Researcher: A lone tryptophan sits on a strand beside the helices and loops that form this site on an ArsR family transcriptional regulator from Corynebacterium. The binder is a nanobody, numbered sequentially along its chain.

The target sequence is: MRSSLVVSECDNAPLQRLKATQLFKTLSDPTRLQILYILAQNQGTNICAIELSDALKVSPPTVTHHMKKLMDTNLVTRHKTGKWAYYKLVPDTFRRVHRLIDSL

The starting nanobody is: QVQLQESGGGLVQPGGSLRLSCAASGFNVIFFAMSWVRQAPGEGREWVSSISAGSGDTYYADSVKGRFTIARDNVKNTLYLLMDSLKSDDTAVYYCARGHKKYGYYGSWGQGTQVTVSS

Co-folded model of the target and the binder:
């Protein structure tokens, strides 16, 4: 049996750094930051992909690419209403980013 | 929650001018394409003008180019349509809408403001 106590200390530290790295890599893109800013400034309304495509001056496939990255890290969720998909921020994930920075 | 309220319509003589306003709430107009659409009595809705999200590029129907100007005030969160050299053909109810002609649809609409051009 491996020493799980020693391996747990090593496994936890690298895994936590890898998860944090992935979150910050997602945040380190100017287009994704602009998406987050738009969503944050307009939380009183649903925002759909064509509106983001127009505001960002990028193609719909480019919006889809960025939204997948944001959803993969739980920074944004996608909601369907009828035929339309809308995007919302996930506040808990942003609180986690704050805690990570504060722990430095 | 999203609301659009048009105002500034009225009765004017041909050659006159008007400024229409559309007060928006529930969203920030700078981040969305916004449009003016009009409907004359007994007619379908006709696209008049749009302003793009962010950069504010402006677009006009051929029937109004050179006479109408779309603008927005991001501090007041308000869309404008400045109408000069008005003609009787411009008589319509003018609607403010979130969206762009190129989308093929409009999202939120206002209640409209009547513009009447007659001698």
């Amino acid at each position: 049996m491996r020493s799980s106590l020693v391996v747990s200390e090593c496994d936890n530290a690298p895994l936590q750094r890898l998860k944090a790295t992935q979150l910050f890599k997602t945040l380190s893109d100017p287009t994704r930051l602009q998406i987050l800013y738009i969503l944050a400034q307009n939380q009183g309304t649903n925002i759909c992909a064509i509106e983001l495509s127009d505001a960002l001056k990028v193609s719909p496939p480019t919006v889809t690419h960025h939204m997948k990255k944001l959803m993969d890290t739980n920074l944004v969720t996608r909601h369907k209403t009828g035929k339309w998909a809308y995007y919302k921020l996930v506040p808990d994930t942003f609180r986690r980013v704050h805690r990570l920075i504060d722990s430095l | 929650q999203v609301q659009l309220q048009e105002s500034g319509g009225g009765l004017v003589q041909p050659g006159g001018s008007l400024r229409l306003s559309c007060a928006a709430s529930g969203f920030n107009v700078i981040f969305f394409a916004m449009s003016w659409v009009r409907q004359a009595p007994g007619e379908g809705r006709e696209w008049v003008s749009s302003i793009s999200a962010g950069s504010g590029d402006t677009y006009y129907a051929d029937s109004v180019k050179g006479r109408f100007t779309i603008a927005r005030d991001n501090v007041k969160n308000t869309l404008y349509l400045l109408m000069d050299s008005l003609k009787s053909d411009d008589t319509a109810v003018y609607y403010c809408a979130r969206g762009h002609k190129k989308y093929g649809y409009y999202g939120s609409w206002g209640q409209g403001t009547q513009v009447t051009v007659s001698s």

Modeller: None of these binders has been made or assayed, so all structures and outcomes are predictions. Each mutation is in the nanobody, and each mutant is compared with the template, the best design so far.

Researcher: Should Ser55Thr, in CDR2, be considered a downgrade?

Modeller: No, it is predicted to be a lateral move. Both small hydroxyl side chains only graze target Lys57, so the added methyl seems to contribute little. Serine stays.

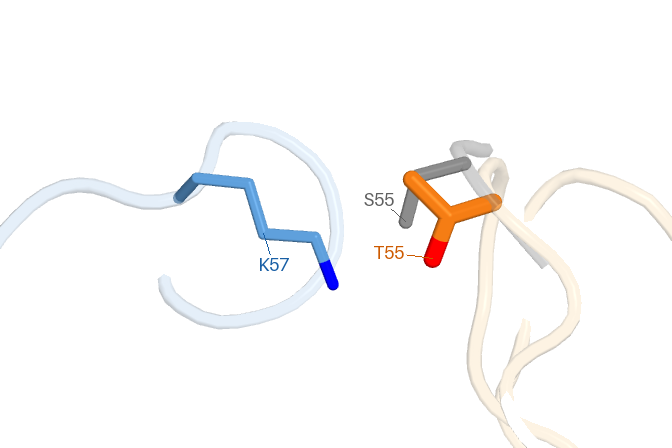
Ser55Thr beside target Lys57, with the old side chain gray, the new one orange and the target blue. Throughout, dashed lines are the polar contacts of just the one model drawn; a bond that most other predictions lack is treated as absent in the text.

Researcher: Would Arg98Asn, in CDR3, be worth keeping?

Modeller: No, predicted binding declines. Arg98 hydrogen-bonds to target Thr45 and the backbone of Asn46, and forms a salt bridge with Glu51. Short, neutral asparagine probably cannot span these partners, though the mutant has no reliable pose to inspect.

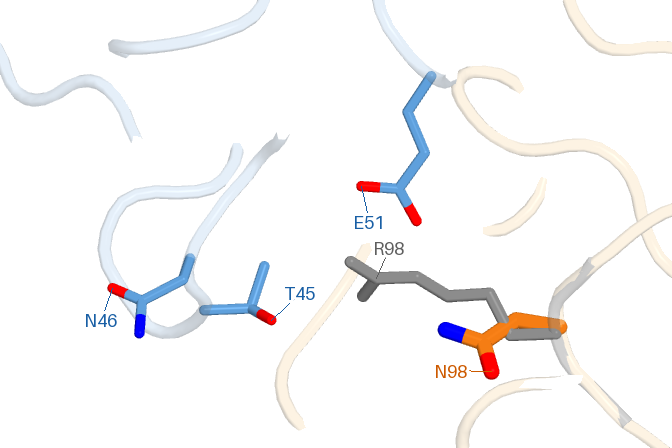
Arg98Asn overlaid on the template's pose, with target Thr45, Asn46 and Glu51.

Researcher: Is Arg98Tyr an improvement or a regression?

Modeller: A predicted regression, again with uncertain placement. Tyrosine reaches further than asparagine, but it likewise offers target Glu51 no positive charge, which may explain both results.

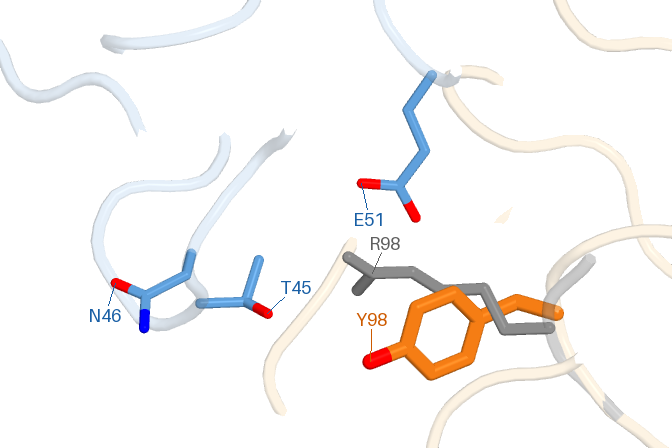
Arg98Tyr overlaid on the template's pose, with target Thr45, Asn46 and Glu51.

Researcher: What is your best estimate for Ala53Arg, in CDR2?

Modeller: It weakens binding, by this prediction. The alanine methyl rests against target Ala55, on a helix. The mutant cannot be placed with confidence, but arginine is plausibly too large for that spot.

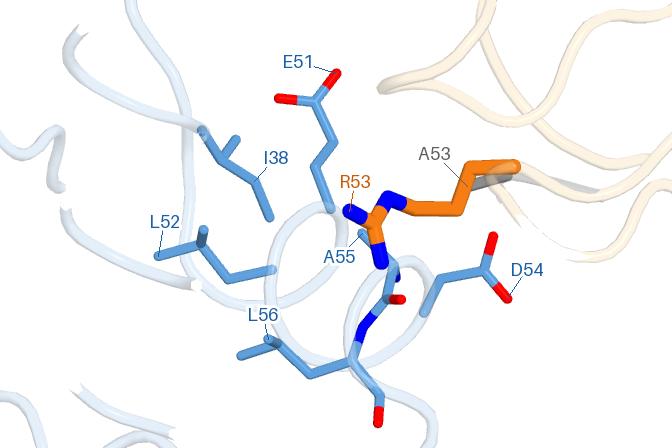
Ala53Arg overlaid on the template's pose, with target Ile38, Glu51, Leu52, Asp54, Ala55 and Leu56.

Researcher: Does Ala53Gly count as a downgrade?

Modeller: No, it is computed as essentially level. Glycine gives up the contact with target Ala55, while its backbone gains a hydrogen bond to target Asp54. The two may offset each other, and alanine stays.

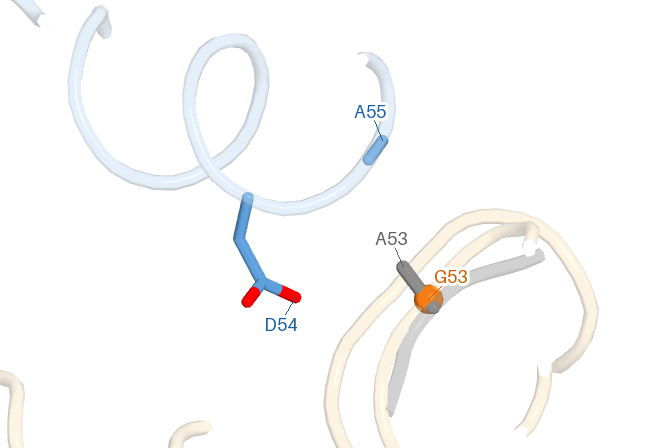
Ala53Gly with target Asp54 and Ala55.

Researcher: If Asn28Lys were adopted in CDR1, would it be worth keeping?

Modeller: Yes, predicted binding improves, and this becomes the template. Asparagine hydrogen-bonds to the backbone of target Gln41, whereas lysine lies against that residue, and both keep a backbone hydrogen bond to target Asn42. Binder Val2 also comes into contact with target Thr45. The added packing may outweigh the lost bond.

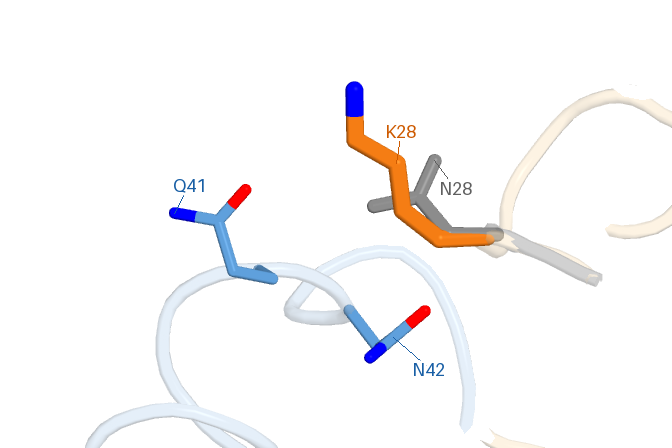
Asn28Lys with target Gln41 and Asn42.

Researcher: On this template, is Ala53Gly an improvement or a regression?

Modeller: Neither; it is predicted to perform on par and is not kept. It again trades packing against target Ala55 for a backbone bond to target Asp54. Elsewhere, binder Asp57 gains a salt bridge with target Lys57, while binder Val2 loses its contact with target Thr45.

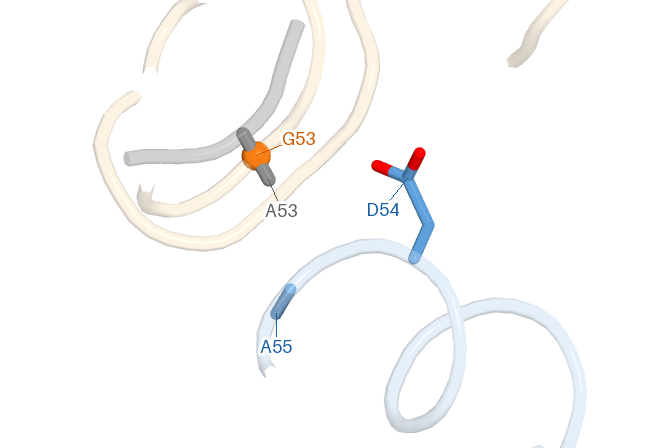
Ala53Gly in the Lys28 template, with target Asp54 and Ala55.

Researcher: Is Gly54Leu, in CDR2, expected to strengthen, weaken or preserve binding?

Modeller: Strengthen it, by this estimate, so it joins Lys28 in the template. Glycine has no consistent contact, but leucine settles against target Ala55, and the backbone of binder Ala53 gains a hydrogen bond to target Asp54. A hydrophobic side chain here may seat the loop more snugly on the helix.

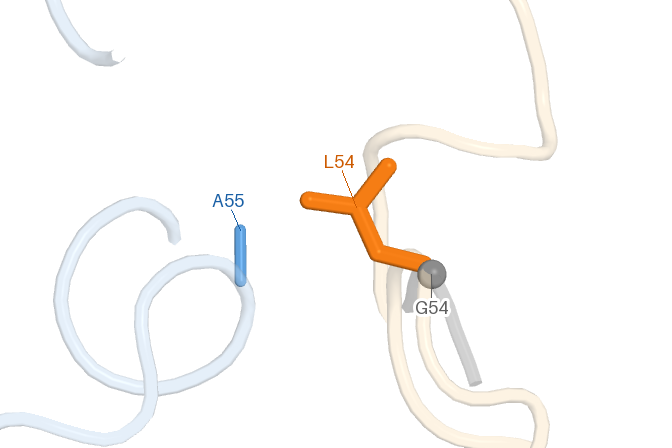
Gly54Leu with target Ala55.

Researcher: Should Ala53His be considered a downgrade?

Modeller: Yes, a large predicted one, with no dependable pose. Ala53 now supplies both the backbone bond to target Asp54 and the contact with target Ala55. A ring probably crowds that close approach.

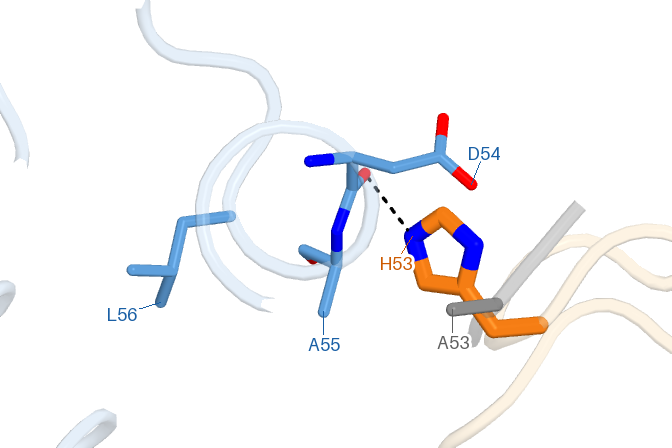
Ala53His with target Asp54, Ala55 and Leu56.

Researcher: Would Arg98Tyr be worth adopting in the current template?

Modeller: No, modelled binding declines sharply, and the mutant's placement is unresolved. The two retained mutations apparently cannot make up for removing the arginine that links target Thr45, Asn46 and Glu51.

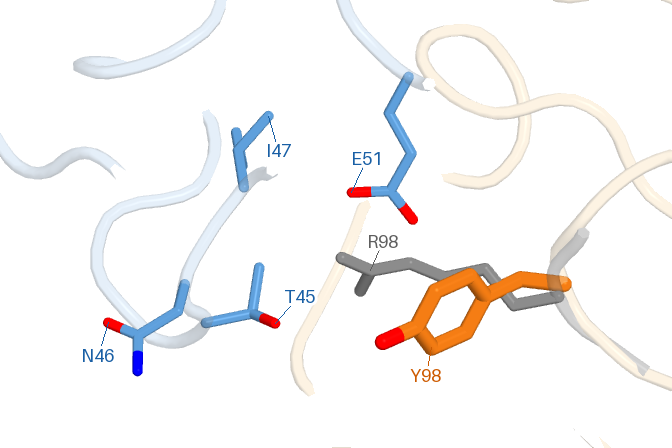
Arg98Tyr overlaid on the template's pose, with target Thr45, Asn46, Ile47 and Glu51.

Researcher: Is Gly26Ala, in CDR1, an improvement or a regression?

Modeller: Neither; the prediction is about the same. Either residue only brushes Gly44 and Thr45 in the target's loop, so a methyl seems tolerated without being useful. Glycine stays.

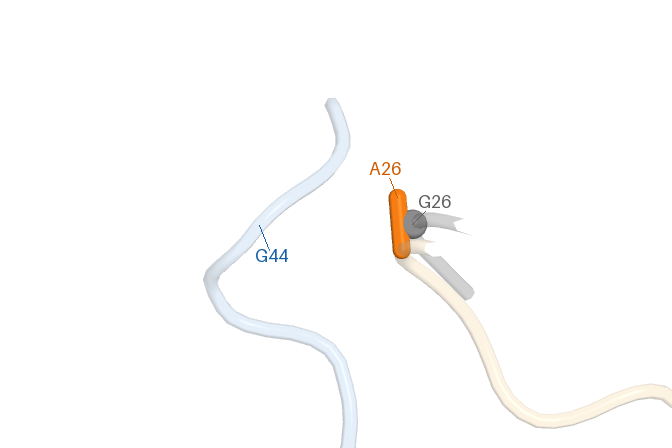
Gly26Ala with target Gly44.

Researcher: What is your estimate for Gly104Asp, in CDR3?

Modeller: It strengthens predicted binding and enters the template. Glycine has no stable contact, and aspartate only skims target Trp84, so the contacts do not explain the gain. Replacing a flexible glycine might help shape the loop, but that is conjecture.

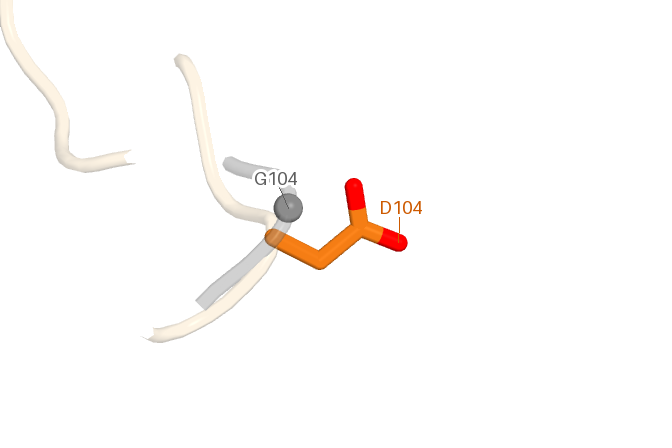
Gly104Asp, with no target residue near enough to be drawn.

Researcher: Is Tyr105Asn, next along CDR3, a downgrade?

Modeller: Yes, a large one in the prediction. In the starting design Tyr105 lies against target Trp84 alone, but in this template it also meets Cys48, Ile50 and Glu51 and hydrogen-bonds to Tyr86. Asparagine retains only Trp84, probably because it is too small and polar to cover this largely hydrophobic patch.

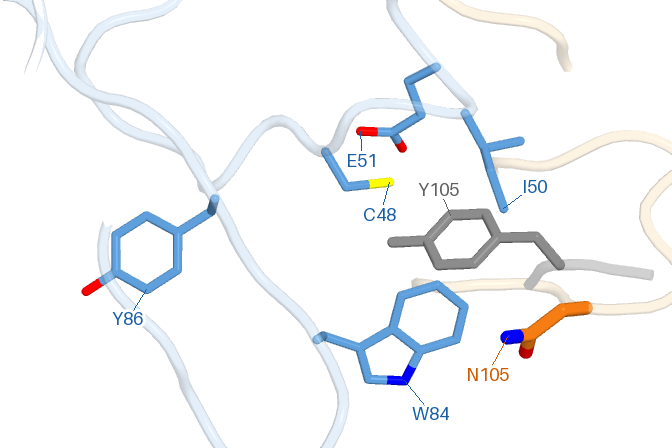
Tyr105Asn with target Cys48, Ile50, Glu51, Trp84 and Tyr86.

Researcher: Would Ala53Arg be worth keeping on this template?

Modeller: No, predicted binding falls steeply. No trustworthy pose emerges, but as with histidine, bulk likely prevents the close fit that alanine makes with target Asp54 and Ala55.

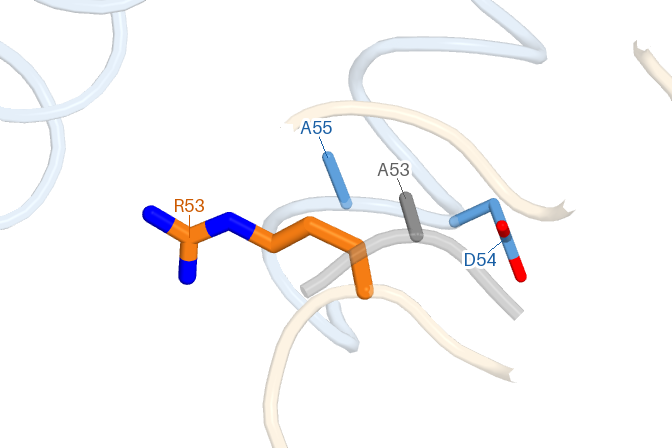
Ala53Arg with target Asp54 and Ala55.

Researcher: Is Tyr105Phe an improvement or a regression?

Modeller: Neither; it is computed to be on par, so tyrosine stays. Phenylalanine loses the hydrogen bond to target Tyr86 but still covers Cys48, Ile50, Glu51 and Trp84, suggesting that the ring matters more than the hydroxyl. Meanwhile, binder Tyr103 gains a hydrogen bond to target Asp54, and binder Asp57 loses the salt bridge it makes with target Lys57 in this template.

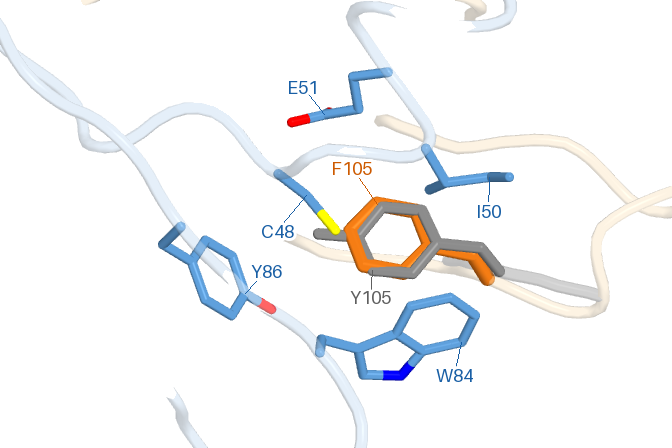
Tyr105Phe with target Cys48, Ile50, Glu51, Trp84 and Tyr86.

Researcher: Is Tyr105Leu expected to strengthen, weaken or preserve binding?

Modeller: Weaken it greatly, by this estimate. Of tyrosine's target partners, leucine keeps only Trp84, and a new contact between binder Phe27 and target Thr45 does not compensate. Hydrophobicity alone seems insufficient without a broad, flat ring.

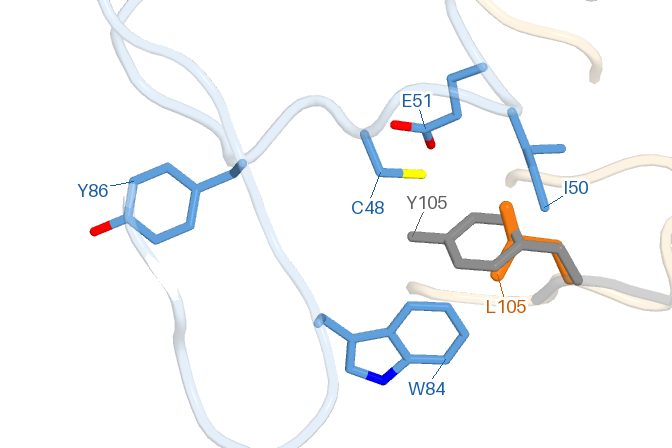
Tyr105Leu with target Cys48, Ile50, Glu51, Trp84 and Tyr86.

Researcher: Should Phe31Leu, in CDR1, be considered a downgrade?

Modeller: Yes, a severe one is predicted. Phe31 lies across Tyr37, Ile38 and Gln41 on a target helix. The smaller leucine may be unable to bridge them, though its pose is too uncertain to show this.

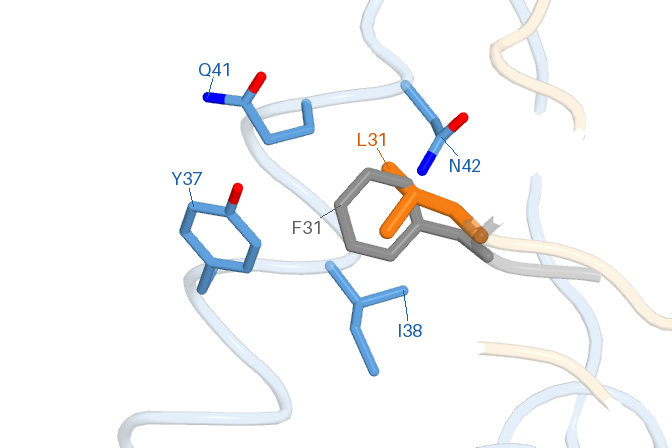
Phe31Leu with target Tyr37, Ile38, Gln41 and Asn42.

Researcher: Would Leu54Val be worth adopting?

Modeller: Not especially; predicted binding barely changes, and leucine stays. Valine still reaches target Ala55, so a smaller hydrophobic group seems sufficient. Target Asp54 gains packing from binder Ala53 and a hydrogen bond from binder Tyr103, and binder Tyr105 packs against target Tyr86, all without a clear net benefit.

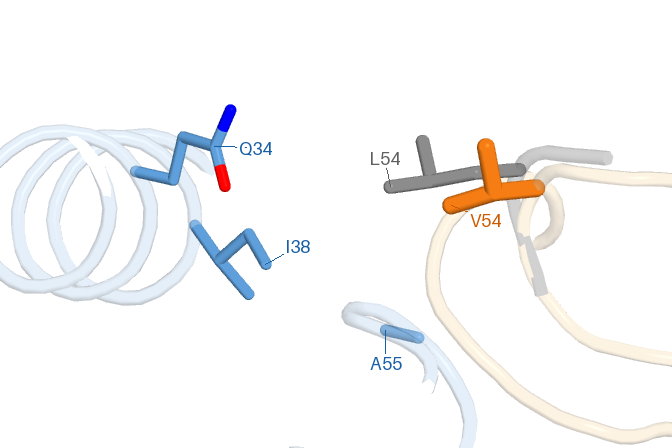
Leu54Val with target Gln34, Ile38 and Ala55.

Researcher: Is Tyr105His an improvement or a regression?

Modeller: A large predicted regression. Histidine keeps target Ile50 and Trp84 but loses Cys48, Glu51 and the bond to Tyr86, while binder Phe27 picks up target Thr45. Although aromatic, its ring is probably too small and polar for the patch.

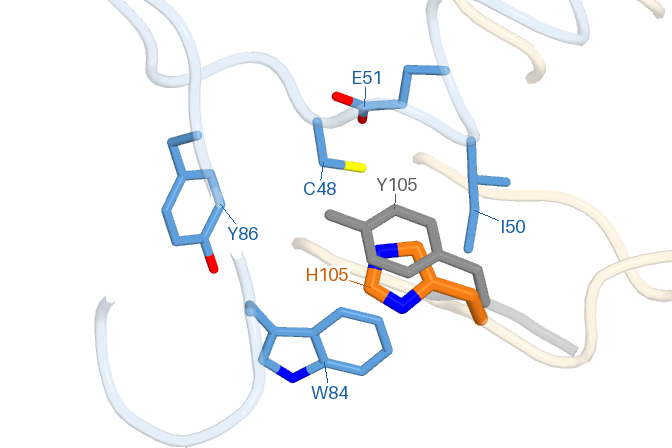
Tyr105His with target Cys48, Ile50, Glu51, Trp84 and Tyr86.

Researcher: Which design ranks best overall?

Modeller: Asn28Lys+Gly54Leu+Gly104Asp, which is predicted to bind far better than the starting nanobody and has a confidently modelled interface.

Its sequence is: QVQLQESGGGLVQPGGSLRLSCAASGFKVIFFAMSWVRQAPGEGREWVSSISALSGDTYYADSVKGRFTIARDNVKNTLYLLMDSLKSDDTAVYYCARGHKKYDYYGSWGQGTQVTVSS

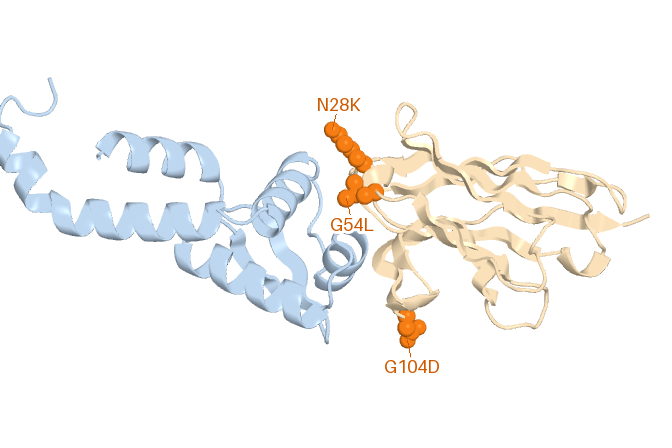
The whole final complex, with the target pale blue, the binder pale orange and the side chains of Asn28Lys+Gly54Leu+Gly104Asp as orange spheres.

Researcher: What does this target want from a binder?

Modeller: The predictions favor arginine at binder position 98, linking target Thr45, Asn46 and Glu51, together with several aromatic side chains. Binder Phe31 covers target Tyr37, Ile38 and Gln41, and tyrosine or phenylalanine at 105 covers the patch around target Trp84. Binder Phe32 meets target Asn42, Ile47 and Glu51, and binder Tyr103 meets target Ile50 and Asp54, though no mutant probes either position.

Against target Ala55, they favor alanine or glycine at binder position 53, followed by leucine or valine at 54. They also prefer lysine at 28, which hydrogen-bonds to target Gln41 in the final model, and aspartate at 104, for reasons that remain unclear. They argue against bulky residues at 53, replacing Arg98 with neutral asparagine or tyrosine, shrinking Phe31 to leucine, and putting asparagine, leucine or histidine in place of the six-membered ring at 105.